Client: The target is a DUF2283 domain-containing protein from unclassified Candidatus Micrarchaeota, possibly just one domain of it.

Target sequence: MNRMQYDEDSDSLYVTISAKPAYLTAEISPRIGVDVTAEGRPVGVEILEASKVVSDLLQRKVERSEVKRLLCRINEDDAIYLNFTLGSEHAALALPKAYKSPIL

Starting minibinder: MIIEFILGEFRIVIDINEEEEYVTVTAEWKDGGPKAPRVMIVFPLKYYESMLPKMIKIAIRGVEMI

A model of the two together, with the target as the first chain:
């Protein structure tokens, strides 16, 4: 299964974490929304203006054409880590494993 | 507002966006070069005091695993 879907025209990136159905989207910031189950567990992440988010992650200007070559590997430990690789460069976006505990 | 400090072997940057009401925490090895791998976590500003210590630990753990 391809975990990453990037639309260059809209500069939007979707990363699938699990196949479970989404219950709602938690809007973490203007560029980052996290789809969660009813229990608050992430199933996917939508990243808007992805070239800008990746530029911040890598601390350099990253063009949309480069985002098309981005690779993502997901691992879970104390959090869910979206590990991005672009050539020899590495960075991660981390997510809490549940979004409902601090809110409730 | 940006808060930057060293914690053990790590450089921590906390970027507080009051207008959009979110916080970004970034961690990297303190002695890493400009291309050193980093881990970023983003969370709502309203949970700043309650979540910040855990978010810092998560970011550091991510750097250790890269």
């Amino acid at each position: 299964m391809n975990r990453m879907q990037y639309d260059e025209d809209s500069d939007s990136l979707y990363v699938t974490i699990s196949a479970k159905p989404a219950y709602l989207t938690a809007e973490i910031s203007p560029r980052i929304g996290v789809d969660v189950t009813a229990e608050g567990r992430p199933v996917g992440v939508e990243i808007l203006e992805a070239s800008k988010v990746v530029s911040d992650l890598l601390q350099r200007k990253v063009e949309r054409s480069e985002v098309k070559r981005l690779l993502c590997r997901i691992n879970e430990d104390d959090a869910i880590y979206l590990n991005f690789t672009l050539g020899s460069e590495h960075a991660a976006l981390a997510l809490p494993k549940a979004y409902k505990s601090p809110i409730l | 507002m940006i808060i930057e400090f060293i914690l053990g072997e790590f450089r921590i940057v906390i970027d507080i966006n009051e207008e959009e009401e979110y916080v970004t925490v970034t961690a990297e090895w303190k002695d890493g070069g400009p291309k050193a791998p980093r881990v970023m976590i983003v969370f709502p500003l309203k949970y700043y005091e309650s979540m910040l210590p855990k978010m810092i630990k998560i970011a550091i753990r991510g750097v250790e695993m890269i």

Consultant: Every structure and binding outcome here is a computed prediction, not a measurement.

Client: What does the replacement M40L do, in the binder's fourth strand?

Consultant: Predicted affinity is much lower. Leucine still touches target L57 and keeps the backbone hydrogen bonds to target A92 and A94, though binder R38 slips off L57. Methionine's flexible, unbranched chain may simply fit better. The starting design remains the current lead, on which mutants are built until one surpasses it.

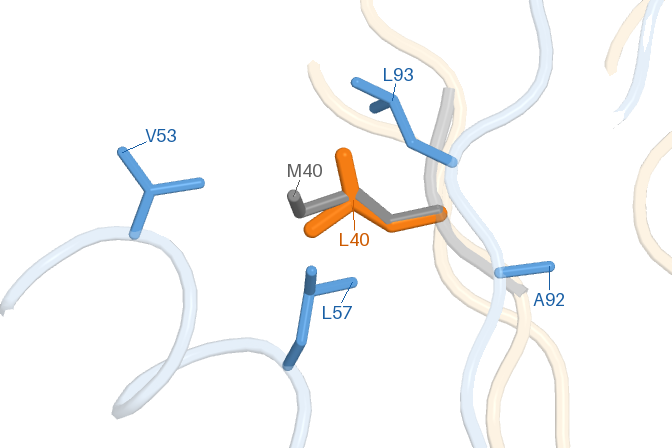
M40L near target V53, L57, A92 and L93, with the old side chain gray, the new orange and target residues blue. Only one of the repeated predictions is pictured each time, with dashes for its possible hydrogen bonds; some don't hold up in repeat predictions, and the text doesn't count them.

Client: And Y22H, in the third strand?

Consultant: That lowers predicted affinity. Tyrosine rests against target S29 and P30, while histidine reaches only S29. The larger ring probably offers proline a better packing surface.

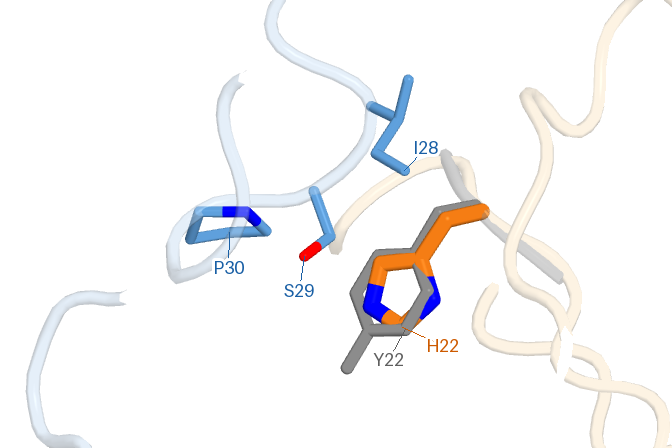
Y22H beside target I28, S29 and P30.

Client: How does I41L fare, in the fourth strand?

Consultant: Predicted affinity drops. Isoleucine contacts target A94 and L95, and leucine keeps only A94. Shape may matter too, since isoleucine branches right beside the backbone, which generally suits strands.

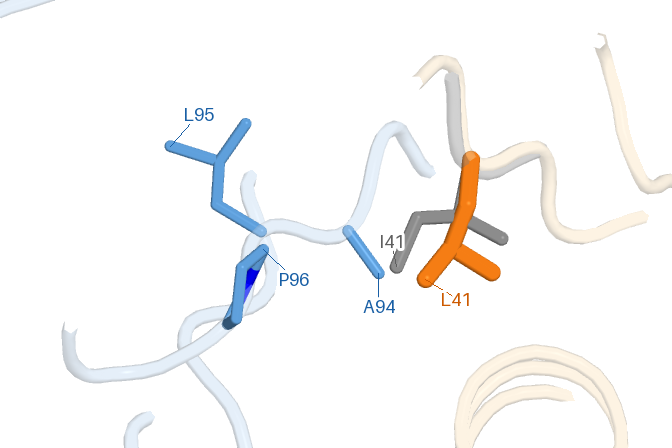
I41L with target A94, L95 and P96.

Client: Suppose M40F, Y47E and R61E come together?

Consultant: The mutant has far lower predicted affinity. F40 keeps methionine's contacts, but loop residue 47 lets go of target I103. In the helix, R61's salt bridge to target D77 gives way to a glutamate near the equally negative D78. Repulsion is plausible, though no replacement can be singled out.

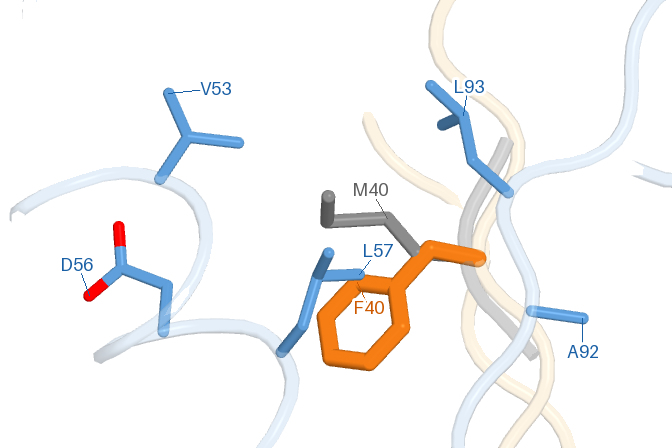
M40F among target V53, D56, L57, A92 and L93.

Client: What about K57Y, in the helix?

Consultant: Predicted affinity is essentially unchanged. Lysine only grazes target D78, whereas tyrosine lies against it and forms a hydrogen bond. Binder R61 loses its own contact with D78, so the two effects may cancel.

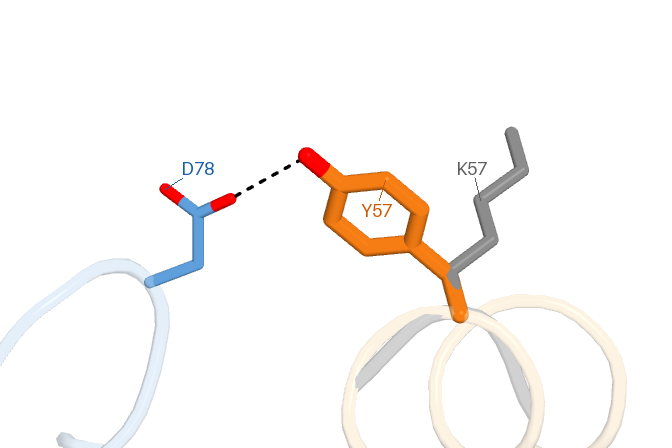
K57Y next to target D78.

Client: What happens with K35Y, R38W and M40Y?

Consultant: Predicted affinity falls sharply, and the complex cannot be modelled reliably. In the current lead, loop residue K35 brushes target E89, while R38 and M40 lie against target L57 and pair with the target's strand. Three bulky rings might disrupt that arrangement, but their contacts are unknown.

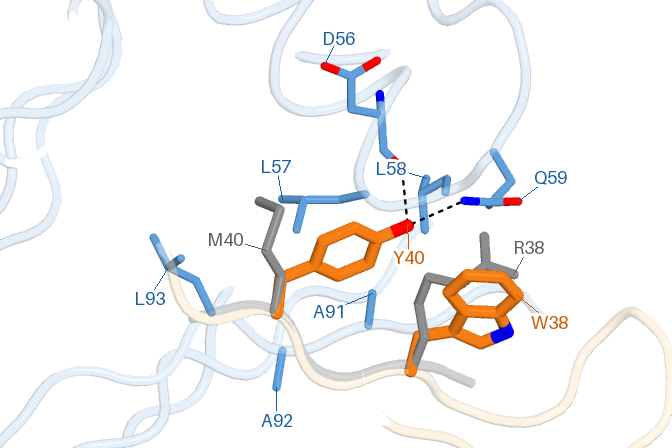
R38W and M40Y near target D56 to Q59 and A91 to L93.

Client: And the combination E20M, Y47W and M55W?

Consultant: It comes out lower in predicted affinity. Loop residue 20 still meets target P30, and helix residue 55 still meets P96, but W47 trades target I103 for P96 and Y99. Binder V39 and M65 also lose target Y81 and D77, respectively. The larger rings may unsettle the fit.

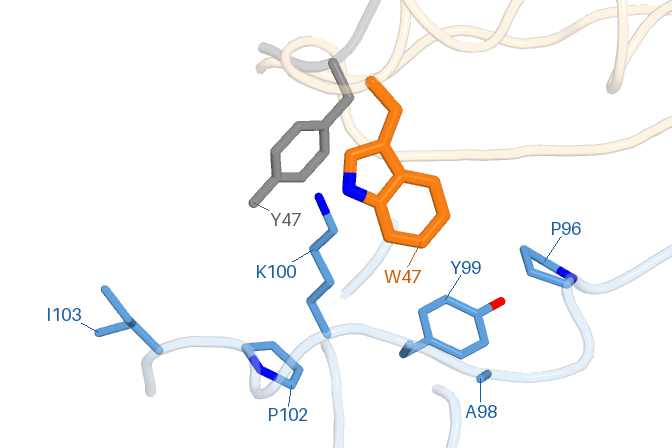
Y47W with target P96, Y99, P102 and I103.

Client: What does R38M do, in the fourth strand?

Consultant: Predicted affinity holds about level. Methionine preserves the packing against target L57 and Q59 and the backbone bond to A92. This suggests that arginine's positive charge is dispensable here.

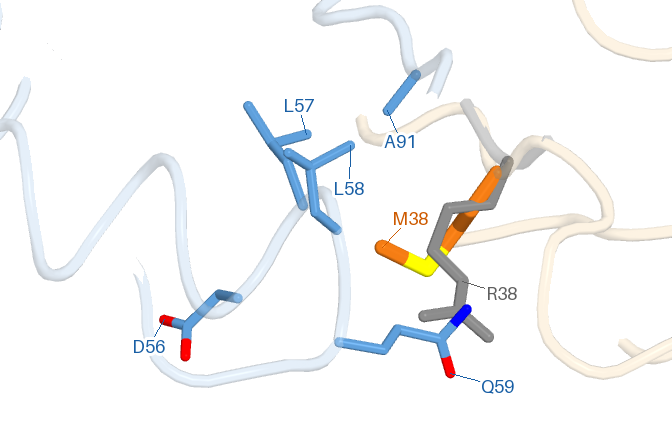
R38M beside target D56, L57 and Q59.

Client: How about M40I?

Consultant: There is a large loss of predicted affinity. Position 40 keeps target L57 and both backbone bonds, while binder V39 and R61 lose target Y81 and D78, respectively. As with leucine, a branched side chain seems a poor substitute for methionine.

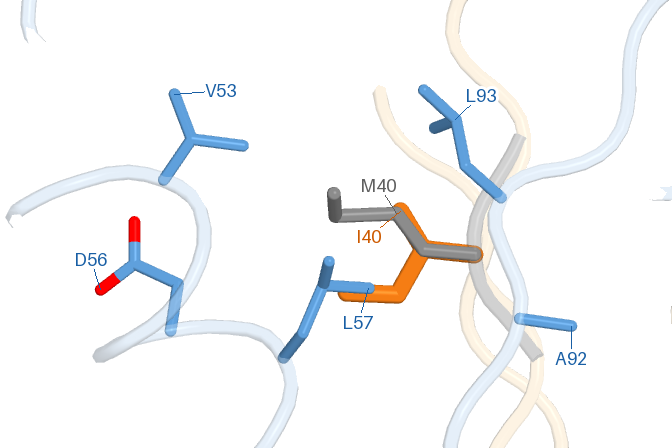
M40I among target V53, L57, A92 and L93.

Client: And I58V, in the helix?

Consultant: Predicted affinity is lower. Valine retains the contacts with target A79 and Y81, including the backbone hydrogen bond to Y81, but binder V39 loses Y81. One carbon fewer may leave this patch less well filled.

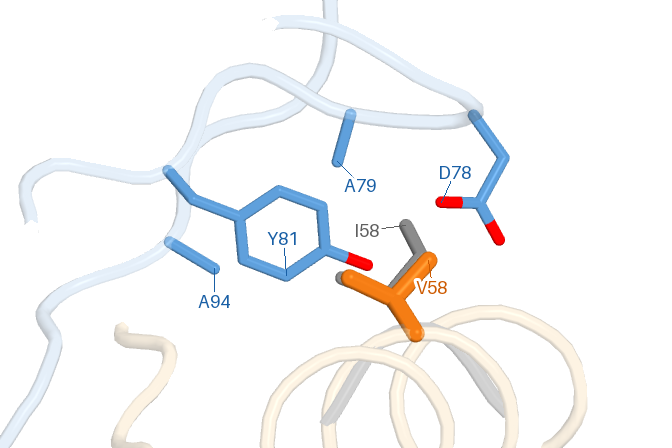
I58V near target A79 and Y81.

Client: What comes of the loop replacement K35R?

Consultant: It makes little difference to predicted affinity. A glancing contact with target E89 becomes packing against target R60. That brings two positive charges together, which may offset any benefit.

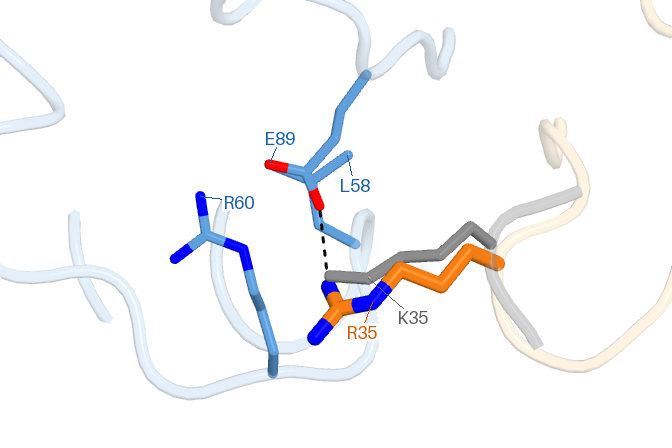
K35R with target L58, R60 and E89.

Client: What if E20L, Y47L and R61Y are combined?

Consultant: Predicted affinity is far lower. L20 keeps target P30, but L47 leaves I103 and only skims L104. Y61 exchanges the salt bridge with target D77 for a hydrogen bond and settles against Y81, which binder V39 and M65 both lose. Tyrosine may displace them, though its effect is not isolated.

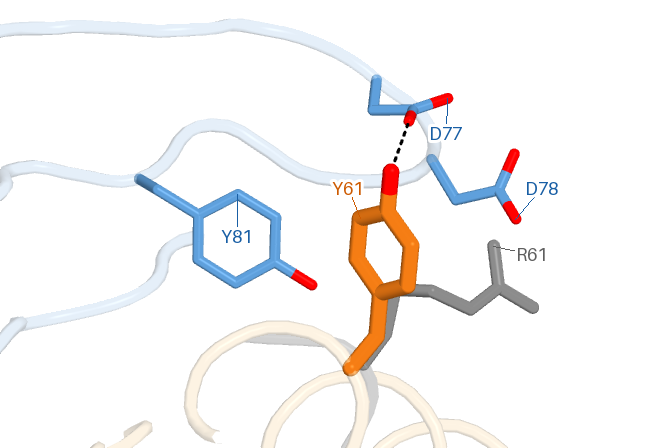
R61Y beside target D77, D78 and Y81.

Client: How does R38E compare?

Consultant: Predicted affinity drops steeply. Glutamate keeps arginine's contacts and even adds a hydrogen bond to target Q59, so the contacts don't explain it. Since neutral methionine is tolerated, negative charge is the likely problem, perhaps because target D56 is nearby.

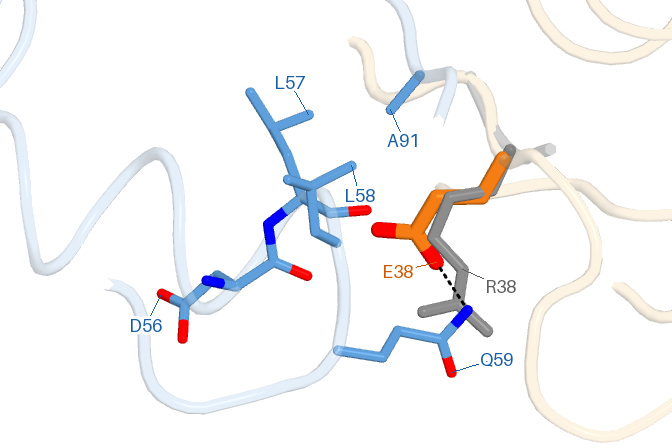
R38E near target D56, L57 and Q59.

Client: And P37R with R38H and I41R?

Consultant: This mutant's predicted affinity is much lower. The binder shifts, and none of the three holds a stable contact. Position 37 loses target H90, position 38 loses L57, Q59 and A92, and position 41 loses A94 and L95. This largely nonpolar stretch probably suits the new polar groups poorly.

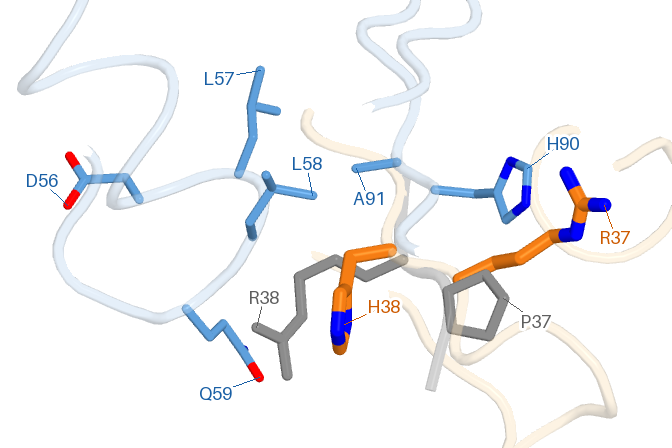
R38H and P37R with target L57, Q59, H90 and A91.

Client: What about I41V, K54R and I66M?

Consultant: Predicted affinity is higher, and this mutant becomes the current lead with all three replacements. M66, at the binder's end, adds target H90 to its A91 contact. R54, in the helix, now brushes target P96 and K97, while V41 loses L95 and just reaches A94. Binder E20 also gains a salt bridge to target R31. The credit cannot be divided.

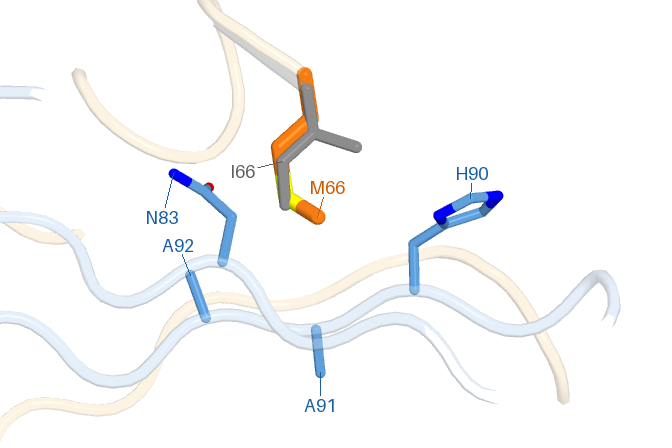
I66M beside target N83, H90, A91 and A92.

Client: Does T24S, in the third strand, change anything?

Consultant: Predicted affinity stays much the same. Neither threonine nor serine has a lasting contact with the target, so the missing methyl group seems unimportant.

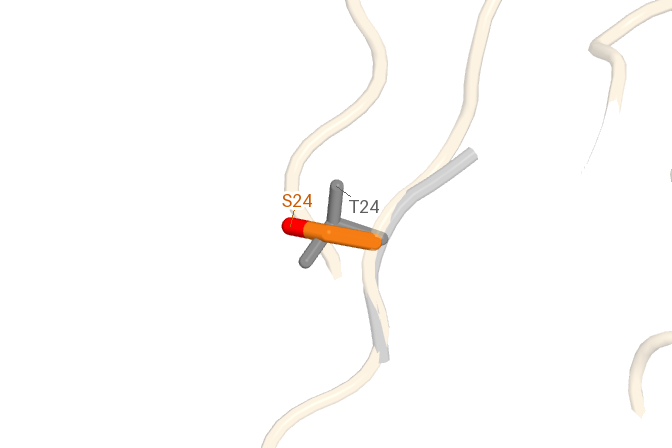
T24S, with no target residue close enough to draw.

Client: What does I58H do?

Consultant: It leaves predicted affinity about where it is. Histidine gives up packing on target Y81 but keeps A79 and the backbone bond, and it both touches and hydrogen-bonds to D78. The polar interaction may compensate for the lost packing.

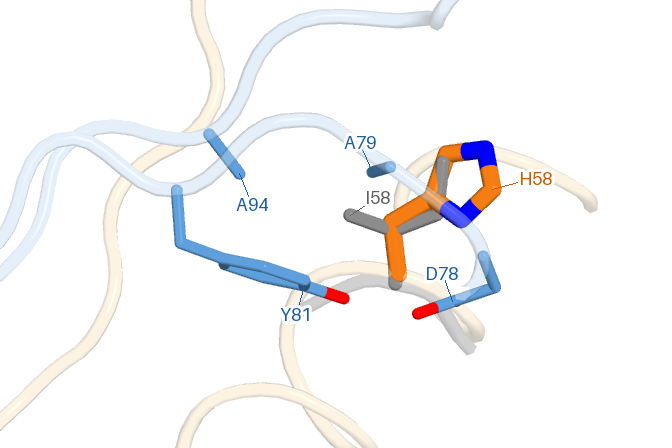
I58H with target D78, A79 and Y81.

Client: And E28R, in the third strand?

Consultant: Predicted affinity rises, so R28 is carried into the current lead. Neither side chain steadily contacts the target, and binder M66 actually loses target H90, so contacts offer no explanation. The charge reversal could act at longer range or within the binder.

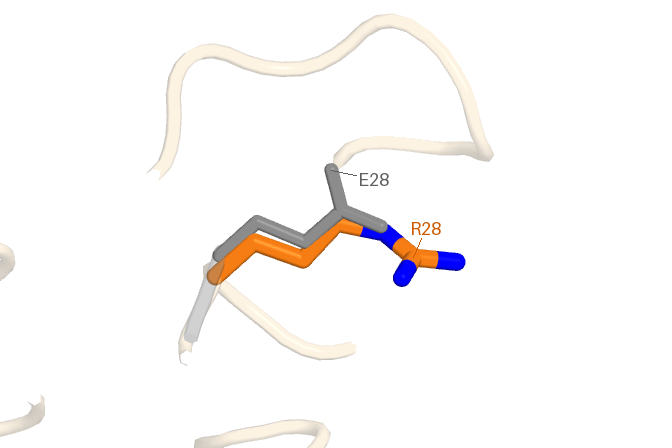
E28R, with no target residue near enough to show.

Client: How do Y22D, K57G and I58A fare together?

Consultant: Their predicted affinity is far lower. D22 keeps target S29 but loses P30 and tyrosine's hydrogen bond to R31, and binder E20's salt bridge to R31 goes too. G57 no longer reaches target D78, and A58 retains only its backbone bond to Y81. Shrinking all three probably strips away too much packing, and glycine may also weaken the helix.

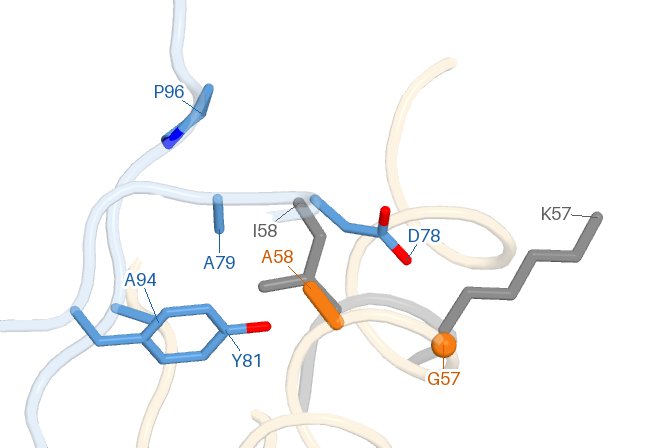
I58A and K57G near target D78, A79 and Y81.

Client: Which design is best overall?

Consultant: The one carrying E28R, I41V, K54R and I66M. Its modelled interface is confident, and its predicted affinity is much higher than the starting design's.

Final sequence: MIIEFILGEFRIVIDINEEEEYVTVTARWKDGGPKAPRVMVVFPLKYYESMLPRMIKIAIRGVEMM

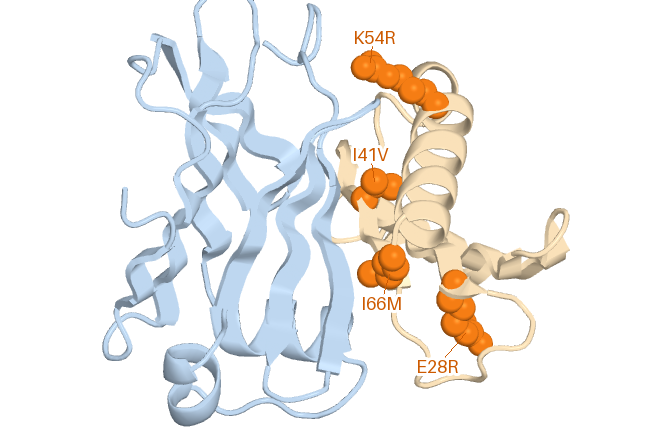
The final complex, with the target pale blue, the binder pale orange and side chains that differ from the start as orange spheres.

Client: So what does this target want from a binder?

Consultant: The predictions favor a strand pairing with target A92 and A94 through the backbone of binder positions 38 and 40. Position 40 prefers methionine against target L57, and 38 accepts arginine or methionine. Nonpolar V39 and I58 cover target Y81, although histidine also serves at 58. Tyrosine suits 22, against target P30.

The favored design also keeps Y47 on target I103, pairs R61 with target D77 and E20 with target R31, and includes V41, R54 and M66, all supported only by combined changes. Arginine is preferred to glutamate at 28, for unclear reasons.

The predictions argue against leucine or isoleucine at 40, glutamate at 38, leucine at 41, histidine at 22 and smaller side chains at 58. Extra contacts alone are no guarantee of higher predicted affinity.